User: What chemical problem does a minibinder face on this DUF2203 domain-containing protein from Verrucomicrobiota?

Target: MSHQFAHHYTRDQARALLPQLRTWLAEIQSLRAELAKYGQRLDSLMSAGDDAGGVSVNANARAVARLHLLSKEFSSRDIFIKDPDRGLVDFPAIIGGREVFLCWELDEEDVEFWHDIDAGFAGRERLAS

Starting binder: MKLTDEIIKKIKEAMEYMIEILSEKGDRADVDELKKEMKEVYKKIDEGDEDGPKELLKLLKKMLKYFAKL

The two are predicted to dock like this:
Amino acid sequence: MSHQFAHHYTRDQARALLPQLRTWLAEIQSLRAELAKYGQRLDSLMSAGDDAGGVSVNANARAVARLHLLSKEFSSRDIFIKDPDRGLVDFPAIIGGREVFLCWELDEEDVEFWHDIDAGFAGRERLAS
Amino acid sequence: MKLTDEIIKKIKEAMEYMIEILSEKGDRADVDELKKEMKEVYKKIDEGDEDGPKELLKLLKKMLKYFAKL
């Protein structure tokens, strides 16, 4: 049987990435909030009938471009963002000969959980020390 | 509402970029619907429809919200 993913992480390899992932996920969250503010500003302009010449299309395009580049950093490493608001990510891994996900979110100090590929966050179990 | 040709061009370029990204990561059915809406709005703008610019902004807002789910 072939694995679904080409790249697999040990717990230590995933743990080593956490400082970088915290930085990237914080920036992703900031950019998503910035895009939401543009949406709210567009609502105000459309309701009030204001001239839309003040809309910062360049700032919107820069935020979209940066978010795309950050998304590629995750996908090129086979790290899957499952919930960007929680900073929840999955790392492909092999445990006991099975392909699984190591599971981590920003509020968690360390990589301590795994779940089956199709189980998701709700089905996660604590890793043995 | 009145948008300059330059602003309309920039909004179209941003939306084309966003749709490309959504096509890589998003639900294909949602992307197809967005592409259909883009065609309709572009046609209204090309025809000089006075509602075209406002509909373009509505679509940009919809894409920003949809894109942010990624």

Expert: The site is helical and mixes greasy side chains with charged ones, so a binder must cover nonpolar surface without stranding charges away from water. All structures and outcomes here are model predictions, not measurements. The starting binder has no reliable predicted pose.

User: What does A68M do to it?

Expert: Computed binding goes up, making this the best design so far. A pose emerges in which Met68, on the binder's third helix, rests against target Arg32 and hydrogen-bonds to it through its own backbone. The longer side chain probably reaches surface that alanine cannot.

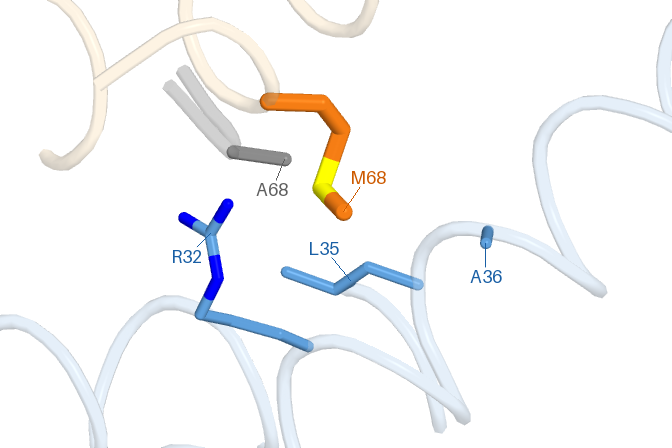
A68M near target Arg32 and Leu35, with the old side chain gray, the new one orange and target residues blue. In every panel, a dashed line is a polar contact in that particular model; the discussion ignores those that don't recur across predictions.

User: What about I11V, Y17L and D27S?

Expert: The variant ranks level and is dropped. On the first helix, Val11 still meets target Val57, while Leu17 keeps target Val64 and Ala65 but loses His68. Loop position 27 has no lasting contact either way.

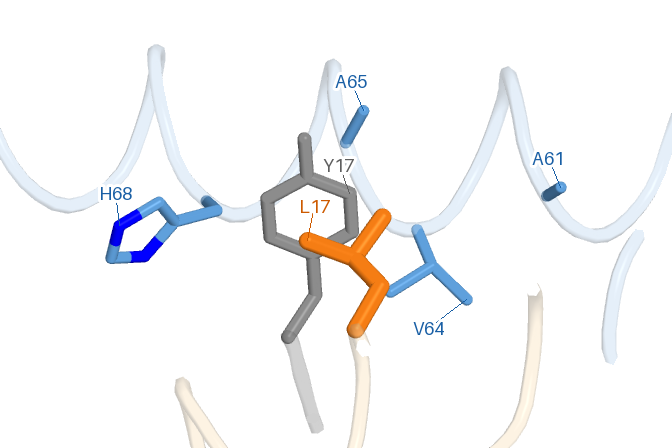
Y17L beside target Val64, Ala65 and His68.

User: And I7E, K10E and Y17L?

Expert: Computed binding holds steady, so none is kept. Glu7 gives up most of isoleucine's contact with target Gly54 and Val57, while Glu10 gains a hydrogen bond to the backbone of target Asn58. Gains and losses may cancel.

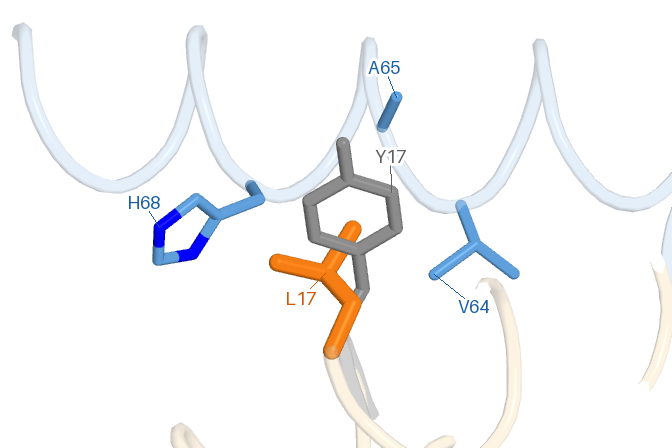
Y17L with target Val64, Ala65 and His68.

User: How do L60F, M68K and L70F fare?

Expert: They are predicted to impair binding severely, leaving no reliable pose. Leu60 had fitted against target Tyr38 and Leu42, where a ring may be too bulky, and Lys68 could repel target Arg32. Neither explanation is tested alone.

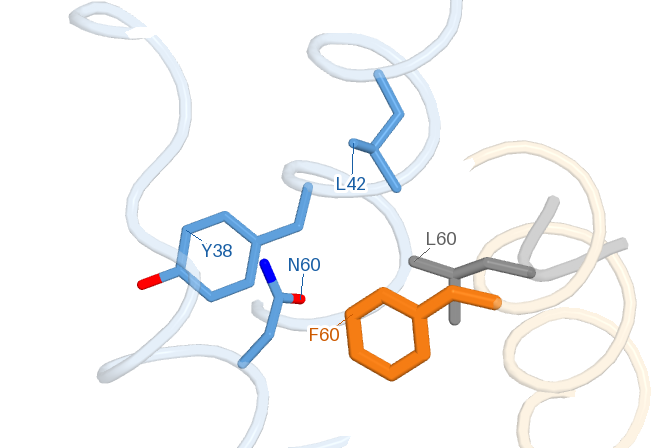
L60F near target Tyr38, Leu42 and Asn60.

User: What happens with A14L, L57F and K61P?

Expert: This variant underperforms in silico, and its pose is uncertain. Proline removes Lys61's salt bridge to target Asp43 and may distort the third helix. The other swaps alter contacts with target Ala61, Leu45 and Met46, so the blame is unclear.

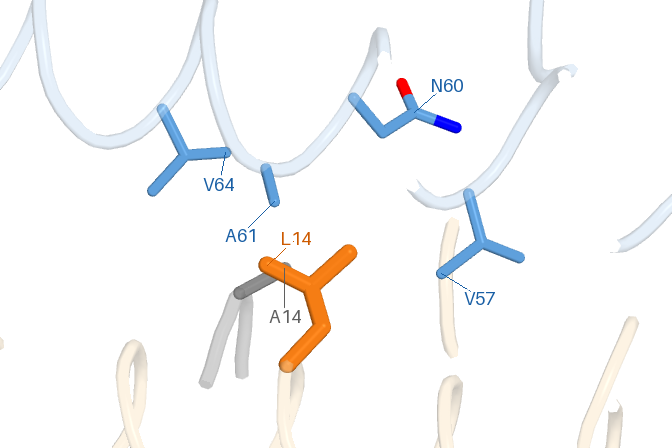
A14L near target Val57, Ala61 and Val64.

User: And M1F, A14F and E24P?

Expert: Computed binding goes up sharply, giving a new best design so far. Where Ala14 reached only target Ala61, Phe14 spreads across Val57, Asn60, Ala61 and Val64. Phe1 settles on target Leu45, while Pro24 forfeits a salt bridge to target Lys72. The ring at 14 plausibly buries much greasy surface, though its contribution is not isolated.

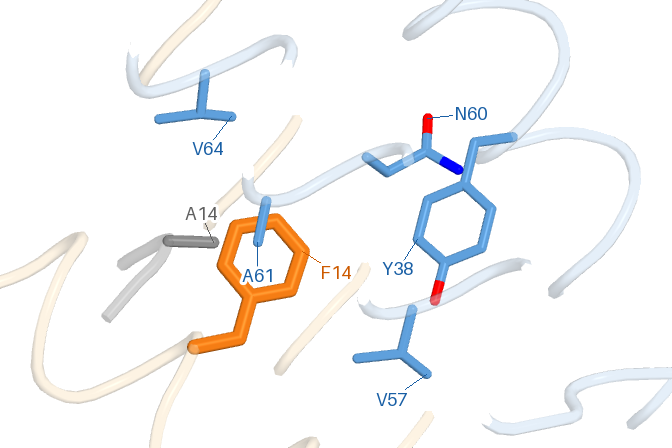
A14F among target Val57, Asn60, Ala61 and Val64.

User: What do F1M, K2N and I7T do?

Expert: They are predicted to improve binding and carry forward. The restored Met1 lies against target Met46 and Gly49, and Asn2 brushes the stretch from Gly49 to Asp51. Thr7 hydrogen-bonds to target Asp51, whereas Ile7 only grazed its neighbors.

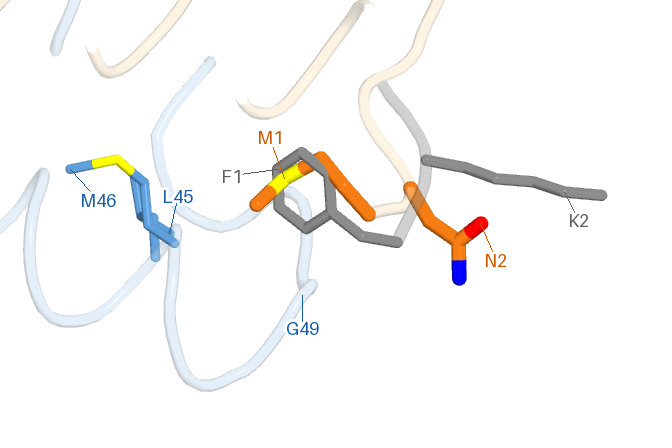
F1M and K2N near target Leu45, Met46 and Gly49.

User: And T7V alone?

Expert: It ranks lower, so Thr7 stays. Valine has a similar shape but no hydroxyl, and it merely skims target Gly54. That points to the lost hydrogen bond with target Asp51 as the cause.

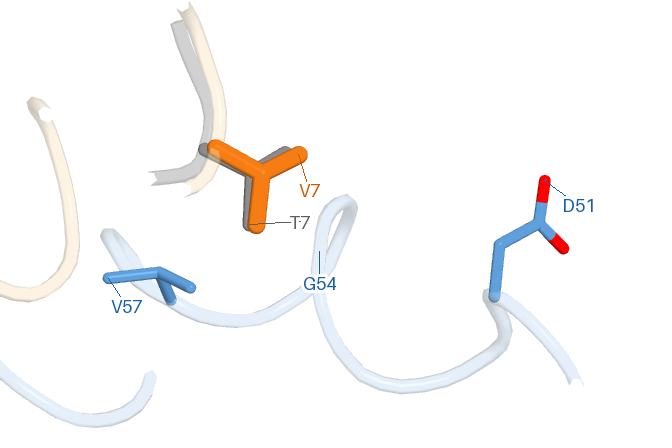
T7V near target Asp51, Gly54 and Val57.

User: How about K10Q, L64I and Y66F?

Expert: By the model, this variant is less likely to bind. Gln10 trades target Asn58 for Gly54, Ile64 still meets target Tyr38, and position 66 stays off the interface. These contacts do not explain the drop.

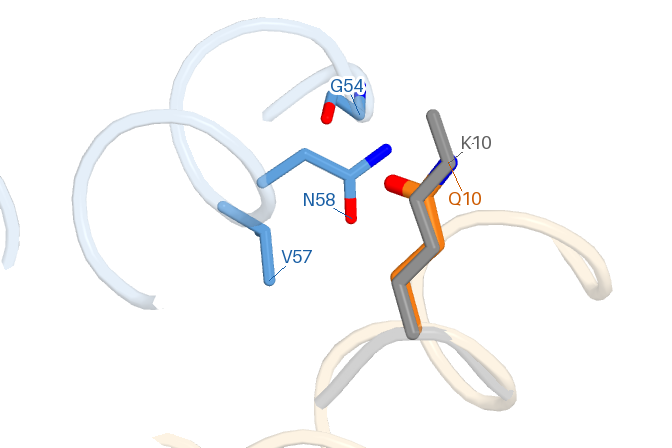
K10Q beside target Gly54, Val57 and Asn58.

User: What about L3Y, I11L and Y17I?

Expert: Computed binding goes down steeply. Tyr3 loses leucine's contact with target Asp51, and Ile17 leaves target Val64 and Ala65, although Leu11 keeps Val57. Looser packing at both ends of the first helix may be responsible.

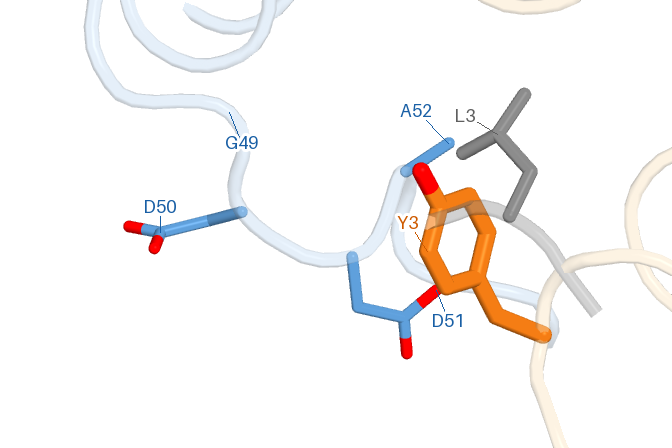
L3Y near target Gly49 and Asp51, with the old binder laid onto the new pose.

User: And K10Q, Y17F and M68L?

Expert: The ranking is essentially unchanged, and the swaps are dropped. Phe17 covers target Val64 and Ala65 without tyrosine's hydroxyl. Leu68 reproduces methionine's contacts with target Arg32 and Leu35, suggesting that either nonpolar side chain serves.

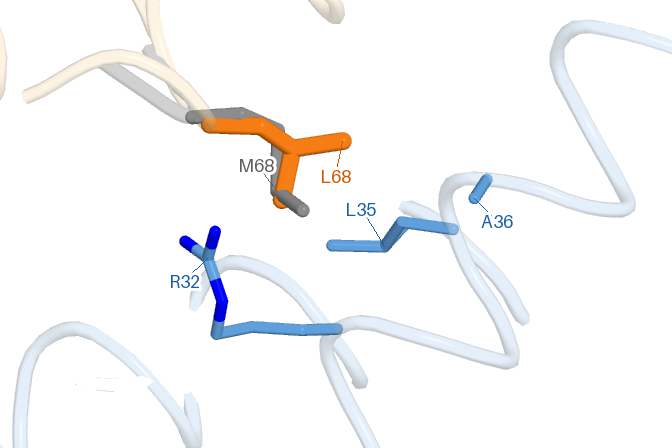
M68L beside target Arg32 and Leu35.

User: What comes of Y17L, P24E and L64I?

Expert: The variant outperforms in silico and becomes the best design so far. Leu17 shifts from target Val64 and Ala65 to Ala61, while Ile64 keeps target Tyr38. The restored Glu24 only brushes target His68 and Lys72, but may suit that basic patch and steady its own helix better than proline. No single swap can be credited.

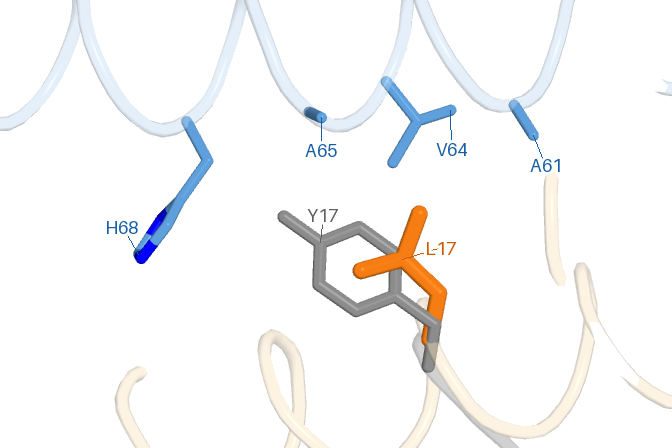
Y17L near target Ala61, Val64 and Ala65.

User: And E55D?

Expert: Computed binding stays level, so Glu55 remains. Neither acid makes lasting contact with the target from this third-helix position.

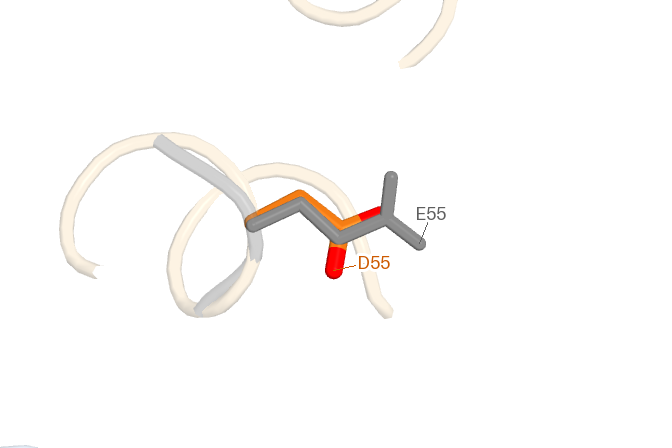
E55D, with no target residue close enough to draw.

User: How do F14Y, L60F and F67I fare?

Expert: They rank far lower. Tyr14 loses target Asn60 and Val64, and Phe60 leaves target Tyr38 for Asn60. Ile67 gives up the ring's packing on target Leu35, Val64 and Leu67. Together they appear to disrupt the nonpolar center of the interface.

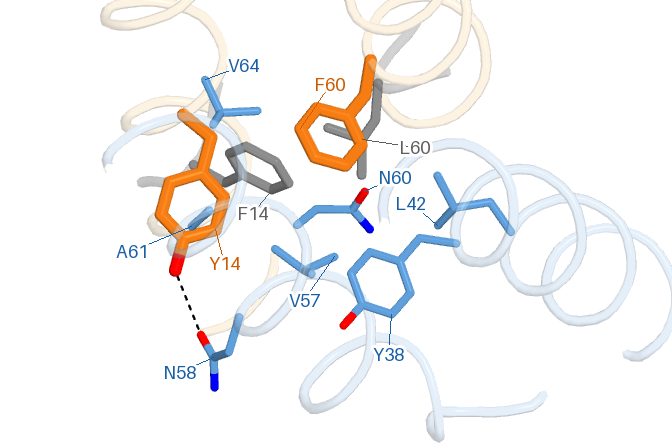
F14Y and L60F among target Tyr38, Leu42, Asn60 and Val64.

User: What about K10Q, I11V and A29K?

Expert: They make no real difference in silico and are not kept. Gln10 loses target Asn58, but it and Val11 both still reach target Val57. Position 29, on the second helix, stays clear of the target.

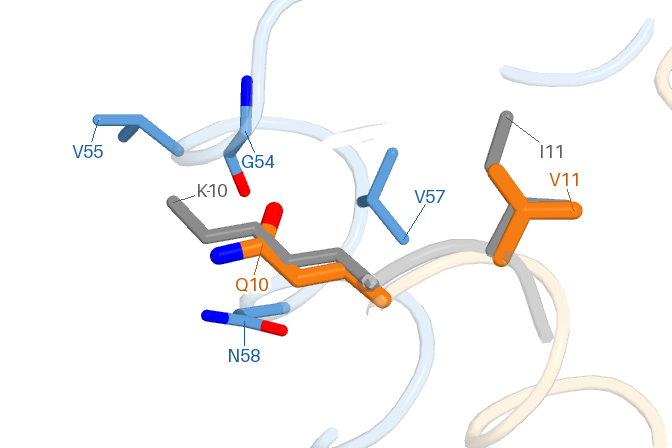
K10Q and I11V near target Gly54, Val57 and Asn58.

User: And K10F, I21S and L57E?

Expert: The model finds this variant much less likely to bind, with no dependable pose. Glu57 puts a charge where leucine met target Met46, Ser21 shortens the side chain that lay on target His68, and Phe10 replaces a flexible chain with a ring. Any of these could contribute.

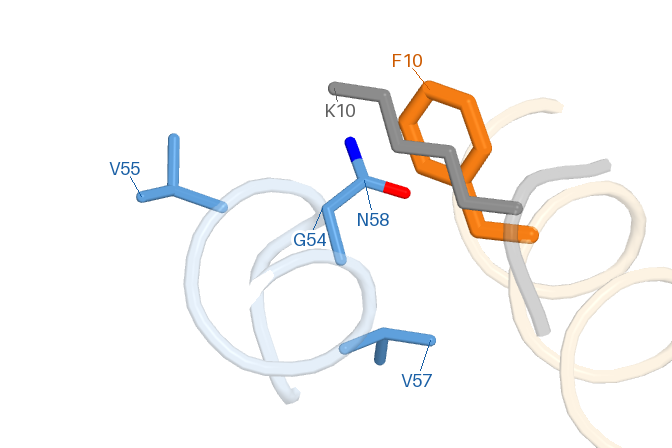
K10F near target Gly54, Val57 and Asn58.

User: What do K58A, L60F and K61I do?

Expert: Computed binding goes down heavily. Position 58 still only grazes target Met46, but Ile61 cannot form lysine's salt bridge to target Asp43, and Phe60 again leaves target Tyr38. Binder Lys10 and Leu17 also lose contacts, suggesting a shifted fit.

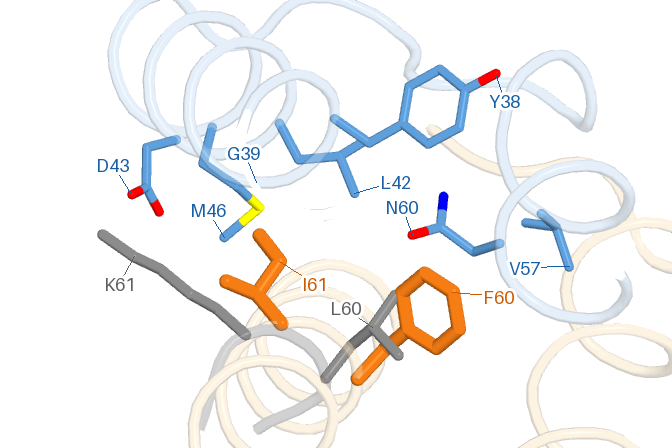
K61I and L60F near target Tyr38, Leu42 and Asp43.

User: And F14W, I21E and M68N?

Expert: The variant underperforms badly in silico, and no trustworthy pose remains. Tryptophan may overfill the space by target Val57 and Val64, while Glu21 and Asn68 replace greasy contacts at target His68 and Leu35 with polar groups.

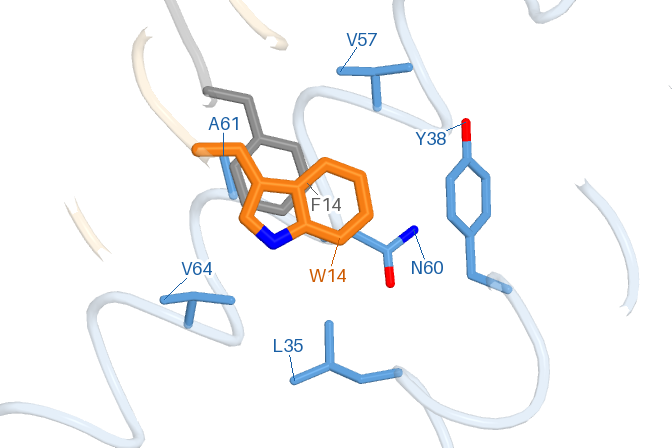
F14W among target Val57, Asn60, Ala61 and Val64.

User: What about I11V alone?

Expert: It ranks about the same, so Ile11 stays. Valine still touches target Val57, suggesting that isoleucine's extra carbon adds little.

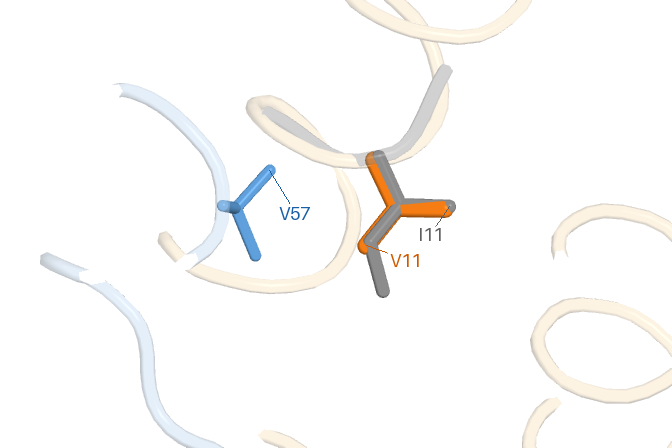
I11V beside target Val57.

User: Which design is best overall?

Expert: The one carrying K2N, I7T, A14F, Y17L, L64I and A68M. It ranks far higher than the start, with a confidently predicted interface.

Final binder: MNLTDETIKKIKEFMELMIEILSEKGDRADVDELKKEMKEVYKKIDEGDEDGPKELLKLLKKMIKYFMKL

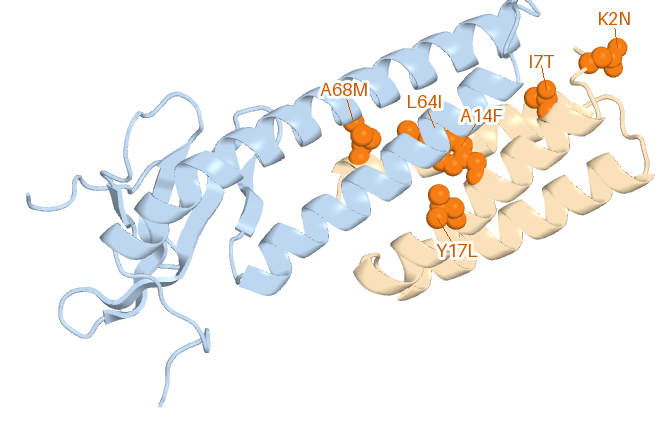
The final complex, with the target pale blue, the binder pale orange and side chains that differ from the start as orange spheres.

User: So what does this target want from a binder?

Expert: The predictions favor a nonpolar face built from two helices. On the first, Phe14 covers the target patch from Val57 to Val64, flanked by isoleucine or valine at 11, Leu17 and Ile21. On the third, Leu57 meets target Met46, Leu60 and Ile64 meet Tyr38, and Phe67 meets Leu35, Val64 and Leu67. Position 68 suits methionine or leucine, against target Arg32 and Leu35.

Around that face, the model favors polar partners: Lys61 for target Asp43, Lys25 for target Ser71, and a hydroxyl at 7, which can reach target Asp51.

The predictions argue against phenylalanine at 60, rings larger than phenylalanine at 14, polar side chains at 21, 57 or 68, and losing Lys61 or Phe67. Those warnings all come from combined swaps, so each is less certain than the preference for threonine over valine at 7.